Researcher: Which surface of the target does this antibody cover?

Modeller: The target is a head-closure protein from an unclassified member of the Caudoviricetes, the tailed phages. The antibody covers strand residues Tyr9, Ser11, Thr91 and Val93, plus loops holding Glu13, Asp14, Lys36, Thr37, Asp52 and the stretch from Pro85 to Thr90. It is an Fv, with heavy-chain residues marked H: and light-chain residues L:, each chain numbered sequentially.

Researcher: These are the starting sequences.
Target: MAKTLPDIYISSEDGWVDLSSASSIPEGTRFDIQVKTSVWVLLHESNTKPSDTETSGRLLSNFPQPTSKATIPTGSLKIWAKARPAGAYTTAVLSLQEV
Starting antibody: VH: EVQLQESGPSLVKPSQTLSLTCSVTGDSITSNAWSWIRKFPGNKLEYMGYISRDGDTFYHPSLKSRISITRDTSKNQHYLQLSSVTTEDTATYYCANYKGTYWGEGTLVTVSA VL: DIVLTQSPATLSVTPGDSVSLSCRASQSIFGILHWYQQKSHESPRLLIKYASILESGIPSRFSGSGSGTDFTLSINSVETEDFGMYFCQQPLTRLLTFGGGTKLEIK

Modelled complex:
Amino acid sequence: MAKTLPDIYISSEDGWVDLSSASSIPEGTRFDIQVKTSVWVLLHESNTKPSDTETSGRLLSNFPQPTSKATIPTGSLKIWAKARPAGAYTTAVLSLQEV
Amino acid sequence: EVQLQESGPSLVKPSQTLSLTCSVTGDSITSNAWSWIRKFPGNKLEYMGYISRDGDTFYHPSLKSRISITRDTSKNQHYLQLSSVTTEDTATYYCANYKGTYWGEGTLVTVSA
Amino acid sequence: DIVLTQSPATLSVTPGDSVSLSCRASQSIFGILHWYQQKSHESPRLLIKYASILESGIPSRFSGSGSGTDFTLSINSVETEDFGMYFCQQPLTRLLTFGGGTKLEIK
């Protein structure tokens, strides 16, 4: 059953954040992600926390569309998110929706 | 347990440089971003700046010409330097992690002739 | 700069009263606001992160609400240990700023 979850916030000073730890979404659940701010967010799928220098993943930002959204399929491993500053802003706002 | 402790002089003369050390135990200094905050007489807090996890620094604009925040990863310490102090820099100085979950005890620094 | 304006400047109450403290931002900060308590001769203590998330070890009589520009810290049934200064802070931008504070004091 689809439902919208509370937004989560990721600071560029947080490093890699496990989305199942930062939200109520269990690992392996299908969900949509949307970045609501200009702060860039890199998504990486792995059972282990990526290194601080890891650059592989899907890059999302509020601009330009359609790069602000991603769908995470059922059965995915842990989804890690890392924020990158954009201008003066350092905290990303992520919308999550179970689908 | 993460613990932070400020150290440095409690009295500094006008025009000198204020130098403070924050010693961190219980975590690696490169695992966090680290902040300096001061509290003026009258209970006003000022966020002075921070050093990010990757070593970049960000400073309050009013302090930008006088402030330096650095770290020494081998000593697990970070530092505040504030040059050309005046009596208006008299405050209690705190170090903290960026998230604000760990704070030092604070150290009162008085700037007086 | 994001300016945070706290009101009232001073709030005098009797233990057992319920109170609300206001923080208003000069622009939208989404829900990216923290609340700190500072008692005399102590370091600041994080109470609430991201407007409404209670920090571990903080009593449940504290709660936070708001988004956008208007934020509220609520204390249900104030206890004697709650008197002191309360500050809001925003970490949306790299230039982090504090509000001017509200002093909670015994009537």

Researcher: How far can the outcomes be trusted?

Modeller: Structures and outcomes alike are computed, a model's opinion of the interface and not a laboratory measurement. Each candidate is compared with the running best, which at first is the starting antibody.

Researcher: The first candidate combines H:Ser52 to Thr, H:Tyr98 to Gly and H:Lys99 to Phe. How does it fare?

Modeller: Predicted affinity falls sharply, so the start remains the running best. H:Lys99 had a salt bridge with target Asp14; H:Phe99 touches Glu13 instead. H:Gly98 keeps little of the tyrosine's contact with Glu13, H:Thr52 has no lasting contact, and the whole pose shifts. Losing the positive charge beside an acidic loop probably hurts.

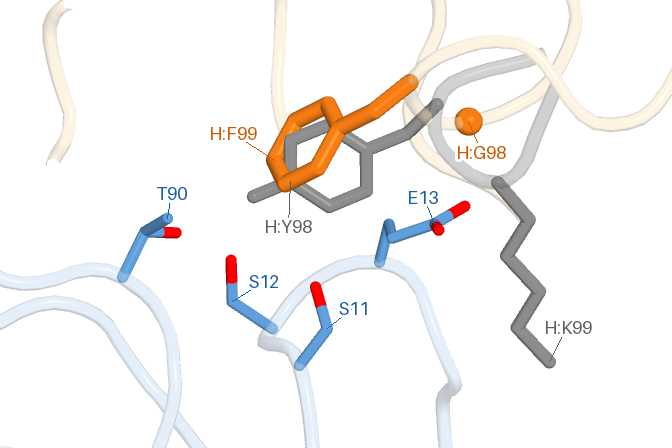
H:Lys99 to Phe and H:Tyr98 to Gly near target Ser11, Ser12, Glu13 and Thr90, with the old side chains gray, the new ones orange, the target blue, and the old binder laid onto the new pose. These views use one predicted model apiece and draw its polar contacts as dashes; only those that persist from model to model count as bonds in the text.

Researcher: Next come H:Ser52 to His, H:Arg53 to Asn and L:Leu92 to Gln. Does new polarity help?

Modeller: Predicted binding is weaker, and the mutations are dropped. H:His52 gains a hydrogen bond to target Glu13, but H:Asn53 loses Arg53's salt bridge with Asp52 and its backbone bond to Glu13. L:Gln92 still touches Tyr89 and keeps one of two backbone links, the one to Thr90. Asparagine has no charge to offer Asp52, a likely part of the loss.

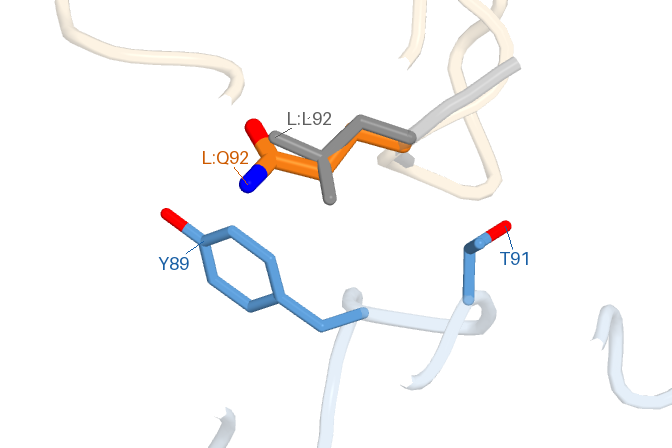
L:Leu92 to Gln near target Tyr89 and Thr91.

Researcher: What about L:Phe30 to Leu, L:Thr93 to Met and L:Arg94 to Phe, all on the light chain?

Modeller: This is a predicted loss, so the start stands. L:Leu30 has only faint contact with target Thr37 and Val93, where Phe30 sat firmly. L:Met93 reaches Ala88 as well as Tyr89, while L:Phe94 gives up Pro85 and Thr90 but keeps its backbone pairing with Ala88. The smaller, non-aromatic residue 30 may cover its patch less well.

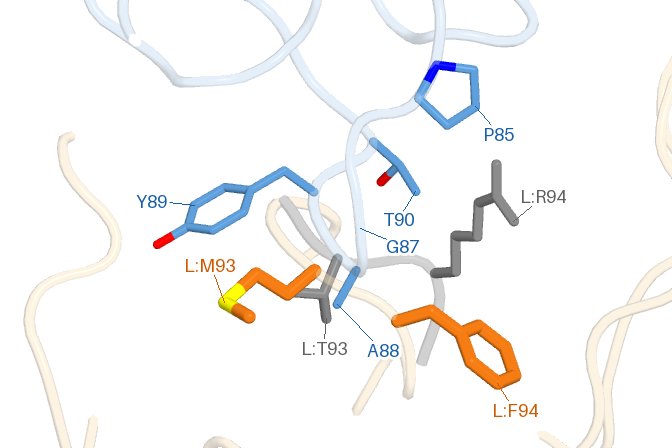
L:Arg94 to Phe and L:Thr93 to Met near target Pro85, Gly87, Ala88, Tyr89 and Thr90.

Researcher: And H:Ser52 to Asn, H:Lys99 to Arg and L:Arg94 to Tyr?

Modeller: The trio is predicted to be neutral, and it isn't carried forward. H:Arg99 preserves the salt bridge with target Asp14, as expected when one positive charge replaces another. H:Asn52 stays at the edge of Glu13, like the serine. L:Tyr94 trades Pro85 and Thr90 for Ala88. Elsewhere, H:Tyr50 gains a hydrogen bond to Glu13 while H:Arg53 loses its backbone bond there.

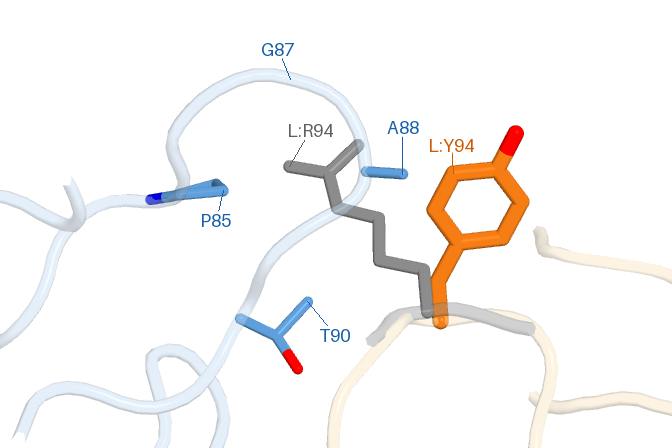
L:Arg94 to Tyr near target Pro85, Gly87, Ala88 and Thr90.

Researcher: Now L:Phe30 to Thr, L:Pro91 to Tyr and L:Arg94 to Leu. Can the light chain absorb all three?

Modeller: Not according to the model: predicted binding is far weaker, and the start is kept. The new complex has no placement reliable enough to read contacts from. What was at stake is clear: Phe30 on target Thr37 and Val93, Pro91's backbone bond to Thr91, and Arg94 against Pro85 and Thr90. Threonine's small, polar side chain is a poor stand-in for phenylalanine, though the blame can't be divided.

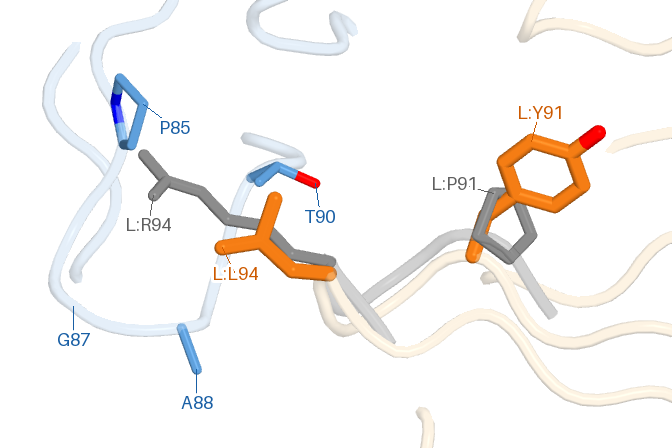
L:Arg94 to Leu and L:Pro91 to Tyr near target Pro85, Gly87, Ala88 and Thr90.

Researcher: How about L:Ile32 to Tyr with L:Arg94 to Trp?

Modeller: Predicted affinity drops by a large margin, and both mutations are discarded. L:Ile32 rests on target Tyr9 and Thr91, in the middle of the light-chain contact. Again no trustworthy pose emerges, so the new contacts are unknown. Two much bulkier side chains may simply not fit, but the pair can't be separated.

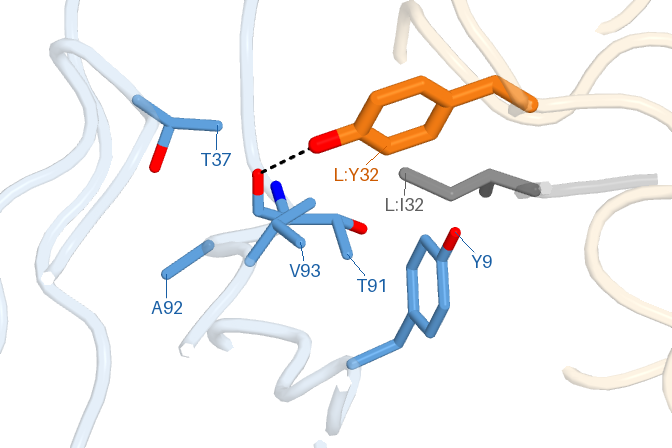
L:Ile32 to Tyr near target Tyr9, Thr37, Thr91, Ala92 and Val93.

Researcher: Then H:Lys99 to Asp and L:Arg94 to Pro?

Modeller: Another large predicted loss, leaving the start in place. H:Lys99 pairs with target Asp14, and an aspartate there would set negative against negative, a probable contributor. L:Pro94 also removes the arginine that lies against Pro85 and Thr90. The model gives no dependable pose to show what replaces either contact.

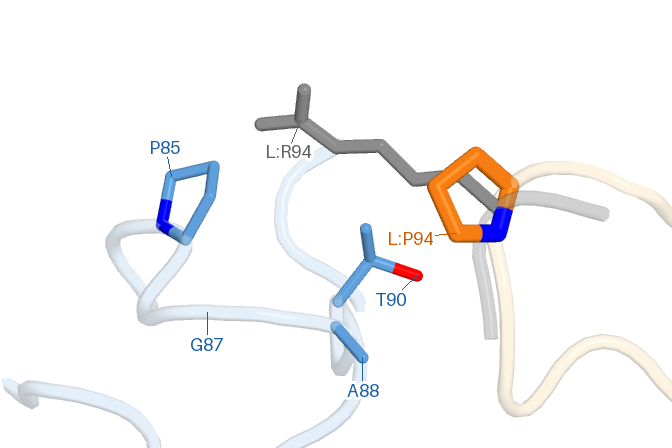
L:Arg94 to Pro near target Pro85, Gly87, Ala88 and Thr90.

Researcher: The next candidate has L:Phe30 to Asn, L:Tyr50 to Asn and L:Leu92 to Tyr. What happens?

Modeller: The combination is predicted to be deleterious and goes no further. L:Asn30 only grazes target Tyr9 and Thr37, and contact with Val93 is gone. L:Asn50 still touches Tyr9. L:Tyr92 stays on Tyr89 but loses its backbone pairing with Thr90 and Thr91. A small polar residue 30 is probably a weak match for Val93.

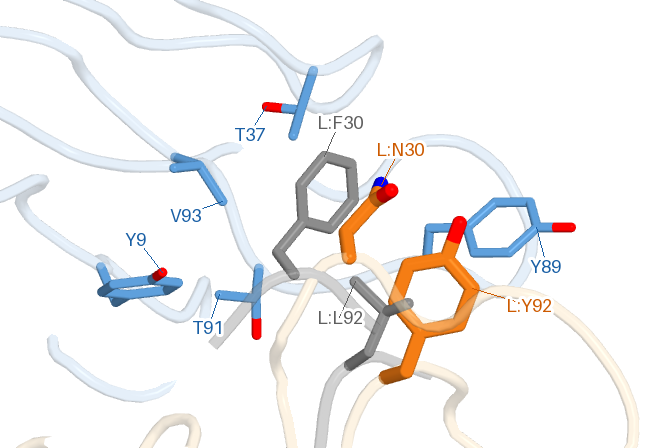
L:Leu92 to Tyr and L:Phe30 to Asn near target Tyr9, Thr37, Tyr89, Thr91 and Val93.

Researcher: Could H:Tyr50 to Phe, L:Phe30 to Ile and L:Arg94 to Phe do better?

Modeller: Predicted binding is weaker here too, so nothing is adopted. H:Phe50 sits more firmly on target Glu13, and L:Phe94 keeps Pro85 and Thr90 while adding Ala88. L:Ile30, however, has no lasting contact, and light-chain backbone bonds to Tyr9 and Thr91 disappear. Since isoleucine is greasy too, residue 30 may need an aromatic ring, not just an oily surface.

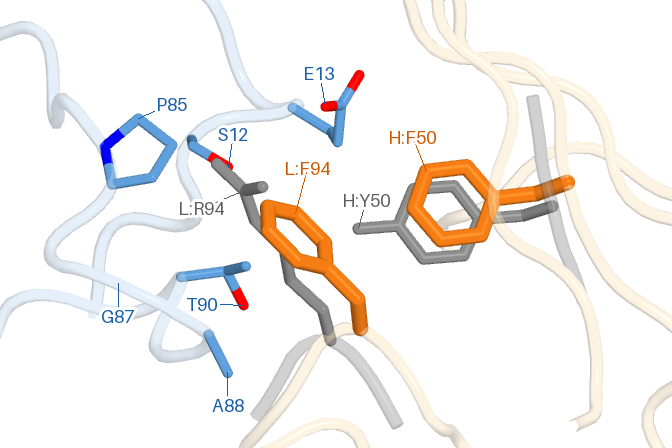
L:Arg94 to Phe and H:Tyr50 to Phe near target Ser12, Glu13, Pro85, Gly87, Ala88 and Thr90.

Researcher: What do H:Tyr50 to Met, L:Tyr50 to Ile and L:Thr93 to Ile do?

Modeller: Predicted affinity falls steeply, and the start holds. Before the change, H:Tyr50 lies at the edge of target Glu13, L:Tyr50 covers Tyr9 and L:Thr93 touches Tyr89. The new pose is too uncertain to show what became of them. Two aromatic rings are lost at once, which may matter, but no single mutation can be blamed.

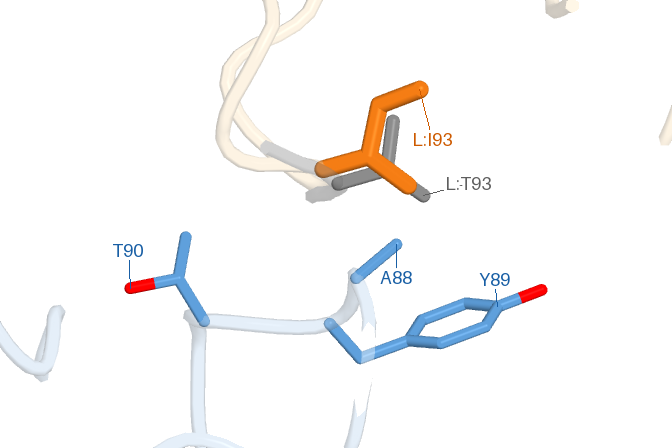
L:Thr93 to Ile near target Ala88, Tyr89 and Thr90.

Researcher: And H:Ser52 to Pro with H:Arg53 to Gln?

Modeller: The model calls this a loss, and the start is retained. H:Pro52 touches target Glu13 as slightly as serine did. H:Gln53 keeps only a trace of contact with Glu13, without Arg53's backbone bond or its salt bridge with Asp52. Glutamine is polar but uncharged, so the missing charge is a reasonable suspect.

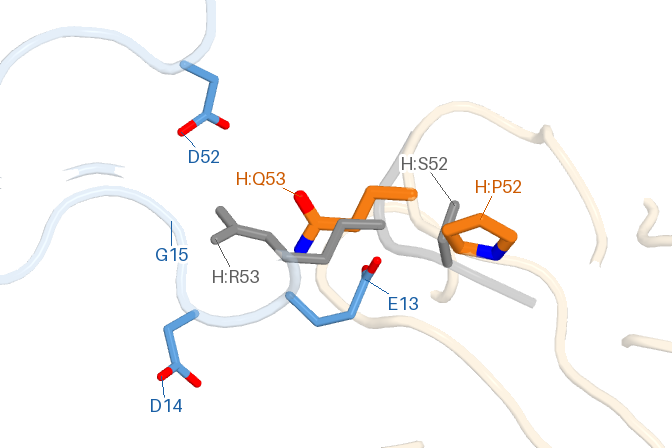
H:Arg53 to Gln and H:Ser52 to Pro near target Glu13, Asp14, Gly15 and Asp52.

Researcher: Next, H:Ser31 to Asn and L:Leu92 to Ala. What does the smaller side chain do?

Modeller: Predicted affinity rises, and both mutations enter the running best. The contacts don't explain why. H:31 has no lasting target contact before or after. L:Ala92 gives up Leu92's contact with target Tyr89 and keeps backbone pairing with Thr90 but not Thr91; L:Gly31 also loses its backbone bond to Tyr9. At least the leucine side chain seems dispensable.

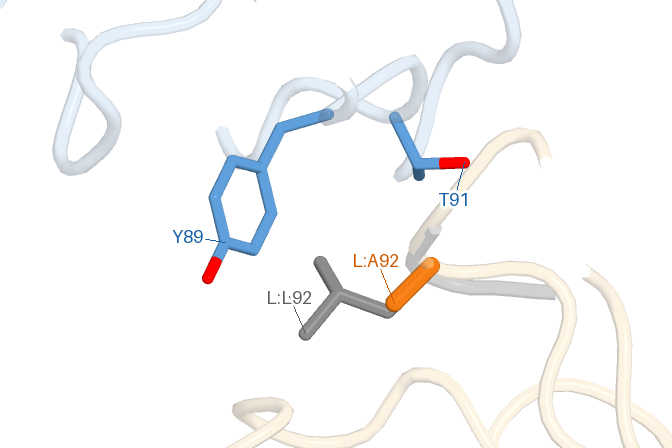
L:Leu92 to Ala near target Tyr89 and Thr91.

Researcher: On that background, what about L:Ser52 to Thr, L:Ala92 to Thr and L:Thr93 to Val?

Modeller: Predicted binding is weaker, so L:Ala92 stays. L:Thr92 restores contact with target Tyr89 and retains the backbone pairing with Thr90, L:Val93 adds Ala88 to Tyr89, and H:Arg53 now rests on Glu13 as well. L:52 touches nothing either way. More contacts accompany a worse outcome, and the listed ones give no reason.

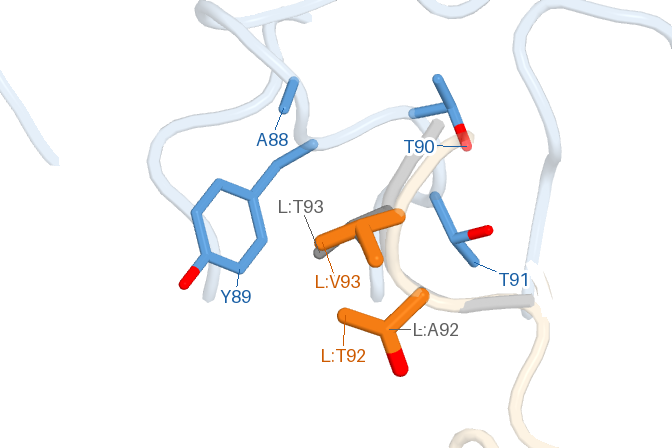
L:Ala92 to Thr and L:Thr93 to Val near target Ala88, Tyr89, Thr90 and Thr91.

Researcher: Does L:Tyr50 to Leu with L:Thr93 to Trp change the picture?

Modeller: It brings a large predicted loss, and the running best is unchanged. L:Tyr50 had covered target Tyr9, and L:Thr93 had touched Tyr89. With no credible pose, their replacements can't be traced. Tryptophan is far larger than threonine and may crowd the site, while leucine lacks tyrosine's ring; either could contribute.

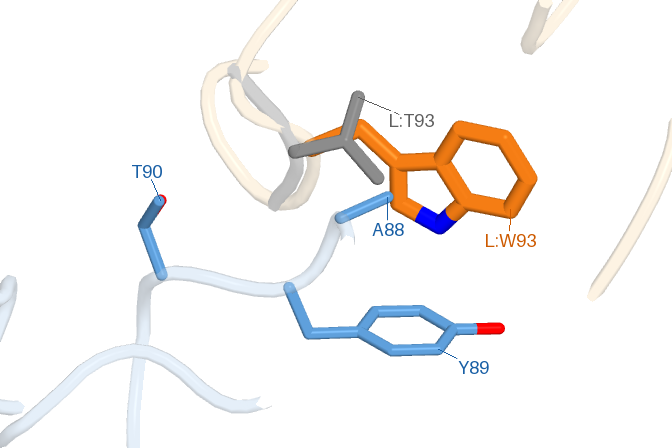
L:Thr93 to Trp near target Ala88, Tyr89 and Thr90.

Researcher: Now H:Arg53 to Ala, L:Tyr50 to Ile and L:Arg94 to Tyr?

Modeller: Predicted affinity falls, and none of the three is kept. H:Ala53 keeps backbone pairing with target Glu13 but can't form the salt bridge with Asp52, leaving H:Asp54 near that acid with like charge. L:Ile50 touches Asp7 and Tyr9. L:Tyr94 gains Glu13 and Ala88 but loses the arginine side chain's hydrogen bond to Gly87's backbone. The unfavorable charge balance at Asp52 is a plausible cause.

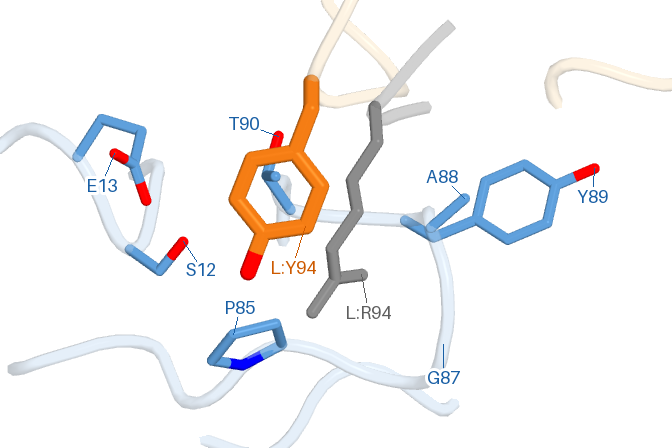
L:Arg94 to Tyr near target Ser12, Glu13, Pro85, Gly87, Ala88, Tyr89 and Thr90.

Researcher: Would histidine serve at both positions, H:Arg53 to His and L:Tyr50 to His?

Modeller: The pair is predicted to be deleterious, so the arginine and tyrosine remain. H:His53 makes a hydrogen bond to target Asp52 in place of the salt bridge, and L:His50 still touches Tyr9. L:Arg94, though unmutated, loses Pro85 and its bond to Gly87's backbone. Histidine is usually mostly uncharged at neutral pH, so it may answer Asp52 less well.

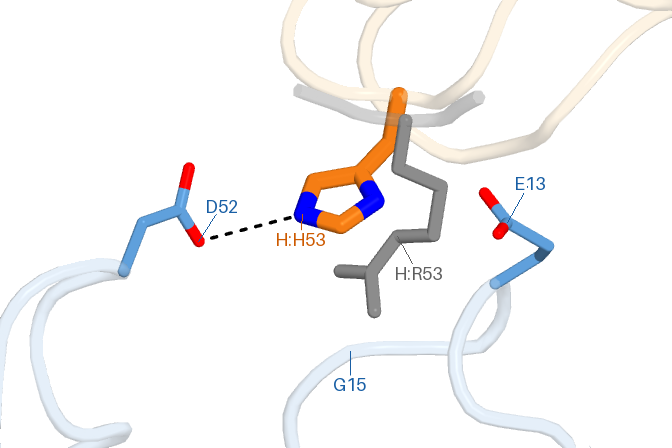
H:Arg53 to His near target Glu13, Gly15 and Asp52, with the old binder laid onto the new pose.

Researcher: What of H:Tyr50 to Asp and L:Tyr50 to Phe?

Modeller: Predicted binding weakens, and the running best stands. H:Tyr50 rested on target Glu13; H:Asp50 puts a second negative charge close to it, a likely penalty. L:Phe50 keeps contact with Tyr9. L:Arg94 gains a salt bridge with Glu13 but gives up Pro85 and Gly87's backbone.

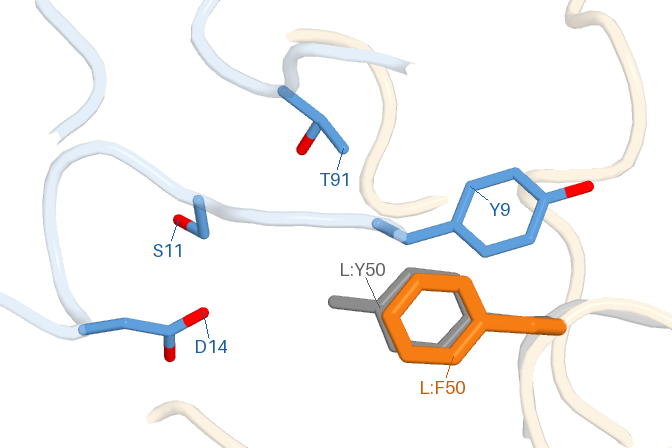
L:Tyr50 to Phe near target Tyr9, Ser11, Asp14 and Thr91.

Researcher: And H:Phe58 to Tyr, L:Phe30 to His and L:Ser52 to Thr?

Modeller: This is a predicted gain, and all three mutations join the running best. L:His30 holds the same contacts with target Thr37 and Val93 as phenylalanine, perhaps because it too is aromatic. H:58 and L:52 have no lasting contact before or after. H:Arg53 now also rests on Glu13, but that appeared in a weaker candidate too, so it doesn't settle the cause.

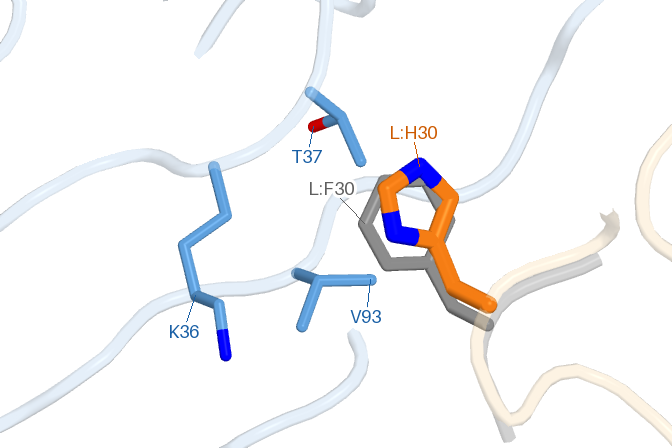
L:Phe30 to His near target Lys36, Thr37 and Val93.

Researcher: So which candidate finishes as the overall best?

Modeller: That one. Relative to the start, it carries H:Ser31 to Asn, H:Phe58 to Tyr, L:Phe30 to His, L:Ser52 to Thr and L:Leu92 to Ala. Its predicted interface is only moderately confident, and whether it binds is unknown.
Final antibody: VH: EVQLQESGPSLVKPSQTLSLTCSVTGDSITNNAWSWIRKFPGNKLEYMGYISRDGDTYYHPSLKSRISITRDTSKNQHYLQLSSVTTEDTATYYCANYKGTYWGEGTLVTVSA VL: DIVLTQSPATLSVTPGDSVSLSCRASQSIHGILHWYQQKSHESPRLLIKYATILESGIPSRFSGSGSGTDFTLSINSVETEDFGMYFCQQPATRLLTFGGGTKLEIK

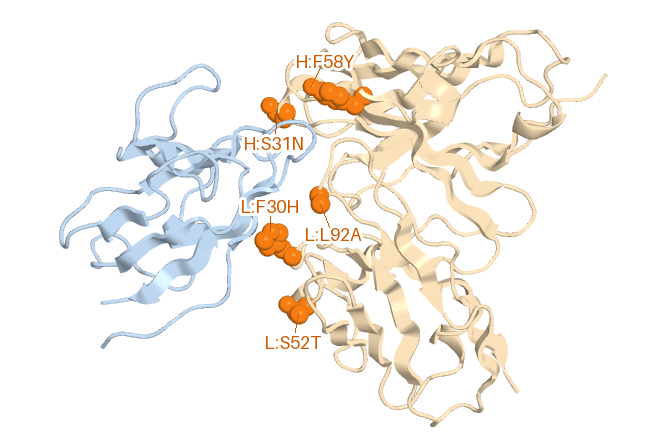
The whole final complex, with the target pale blue, the binder pale orange, and side chains that differ from the start as orange spheres.

Researcher: What does this target want from a binder?

Modeller: Every candidate combined mutations, so these are leanings in the predictions. They favor positive charge against the acidic loops: lysine at H:99 facing Asp14, where arginine looks tolerable, and arginine at H:53 facing Asp52, where Asn, Gln, Ala and His all appear in weaker candidates. Acids at H:50 or H:99 are best avoided.

On the light chain, they favor an aromatic residue at L:30 over Thr37 and Val93: Phe or His, not Leu, Ile, Thr or Asn. They also favor keeping Tyr at L:50 and Ile at L:32 around Tyr9, and a small Thr at L:93 by Tyr89. Arginine remains the choice at L:94, though tyrosine was neutral in one combination and part of a loss in another. At L:92, alanine does best, while Gln, Tyr and Thr accompany losses. Contact alone is a poor guide: some candidates gain it and still fall.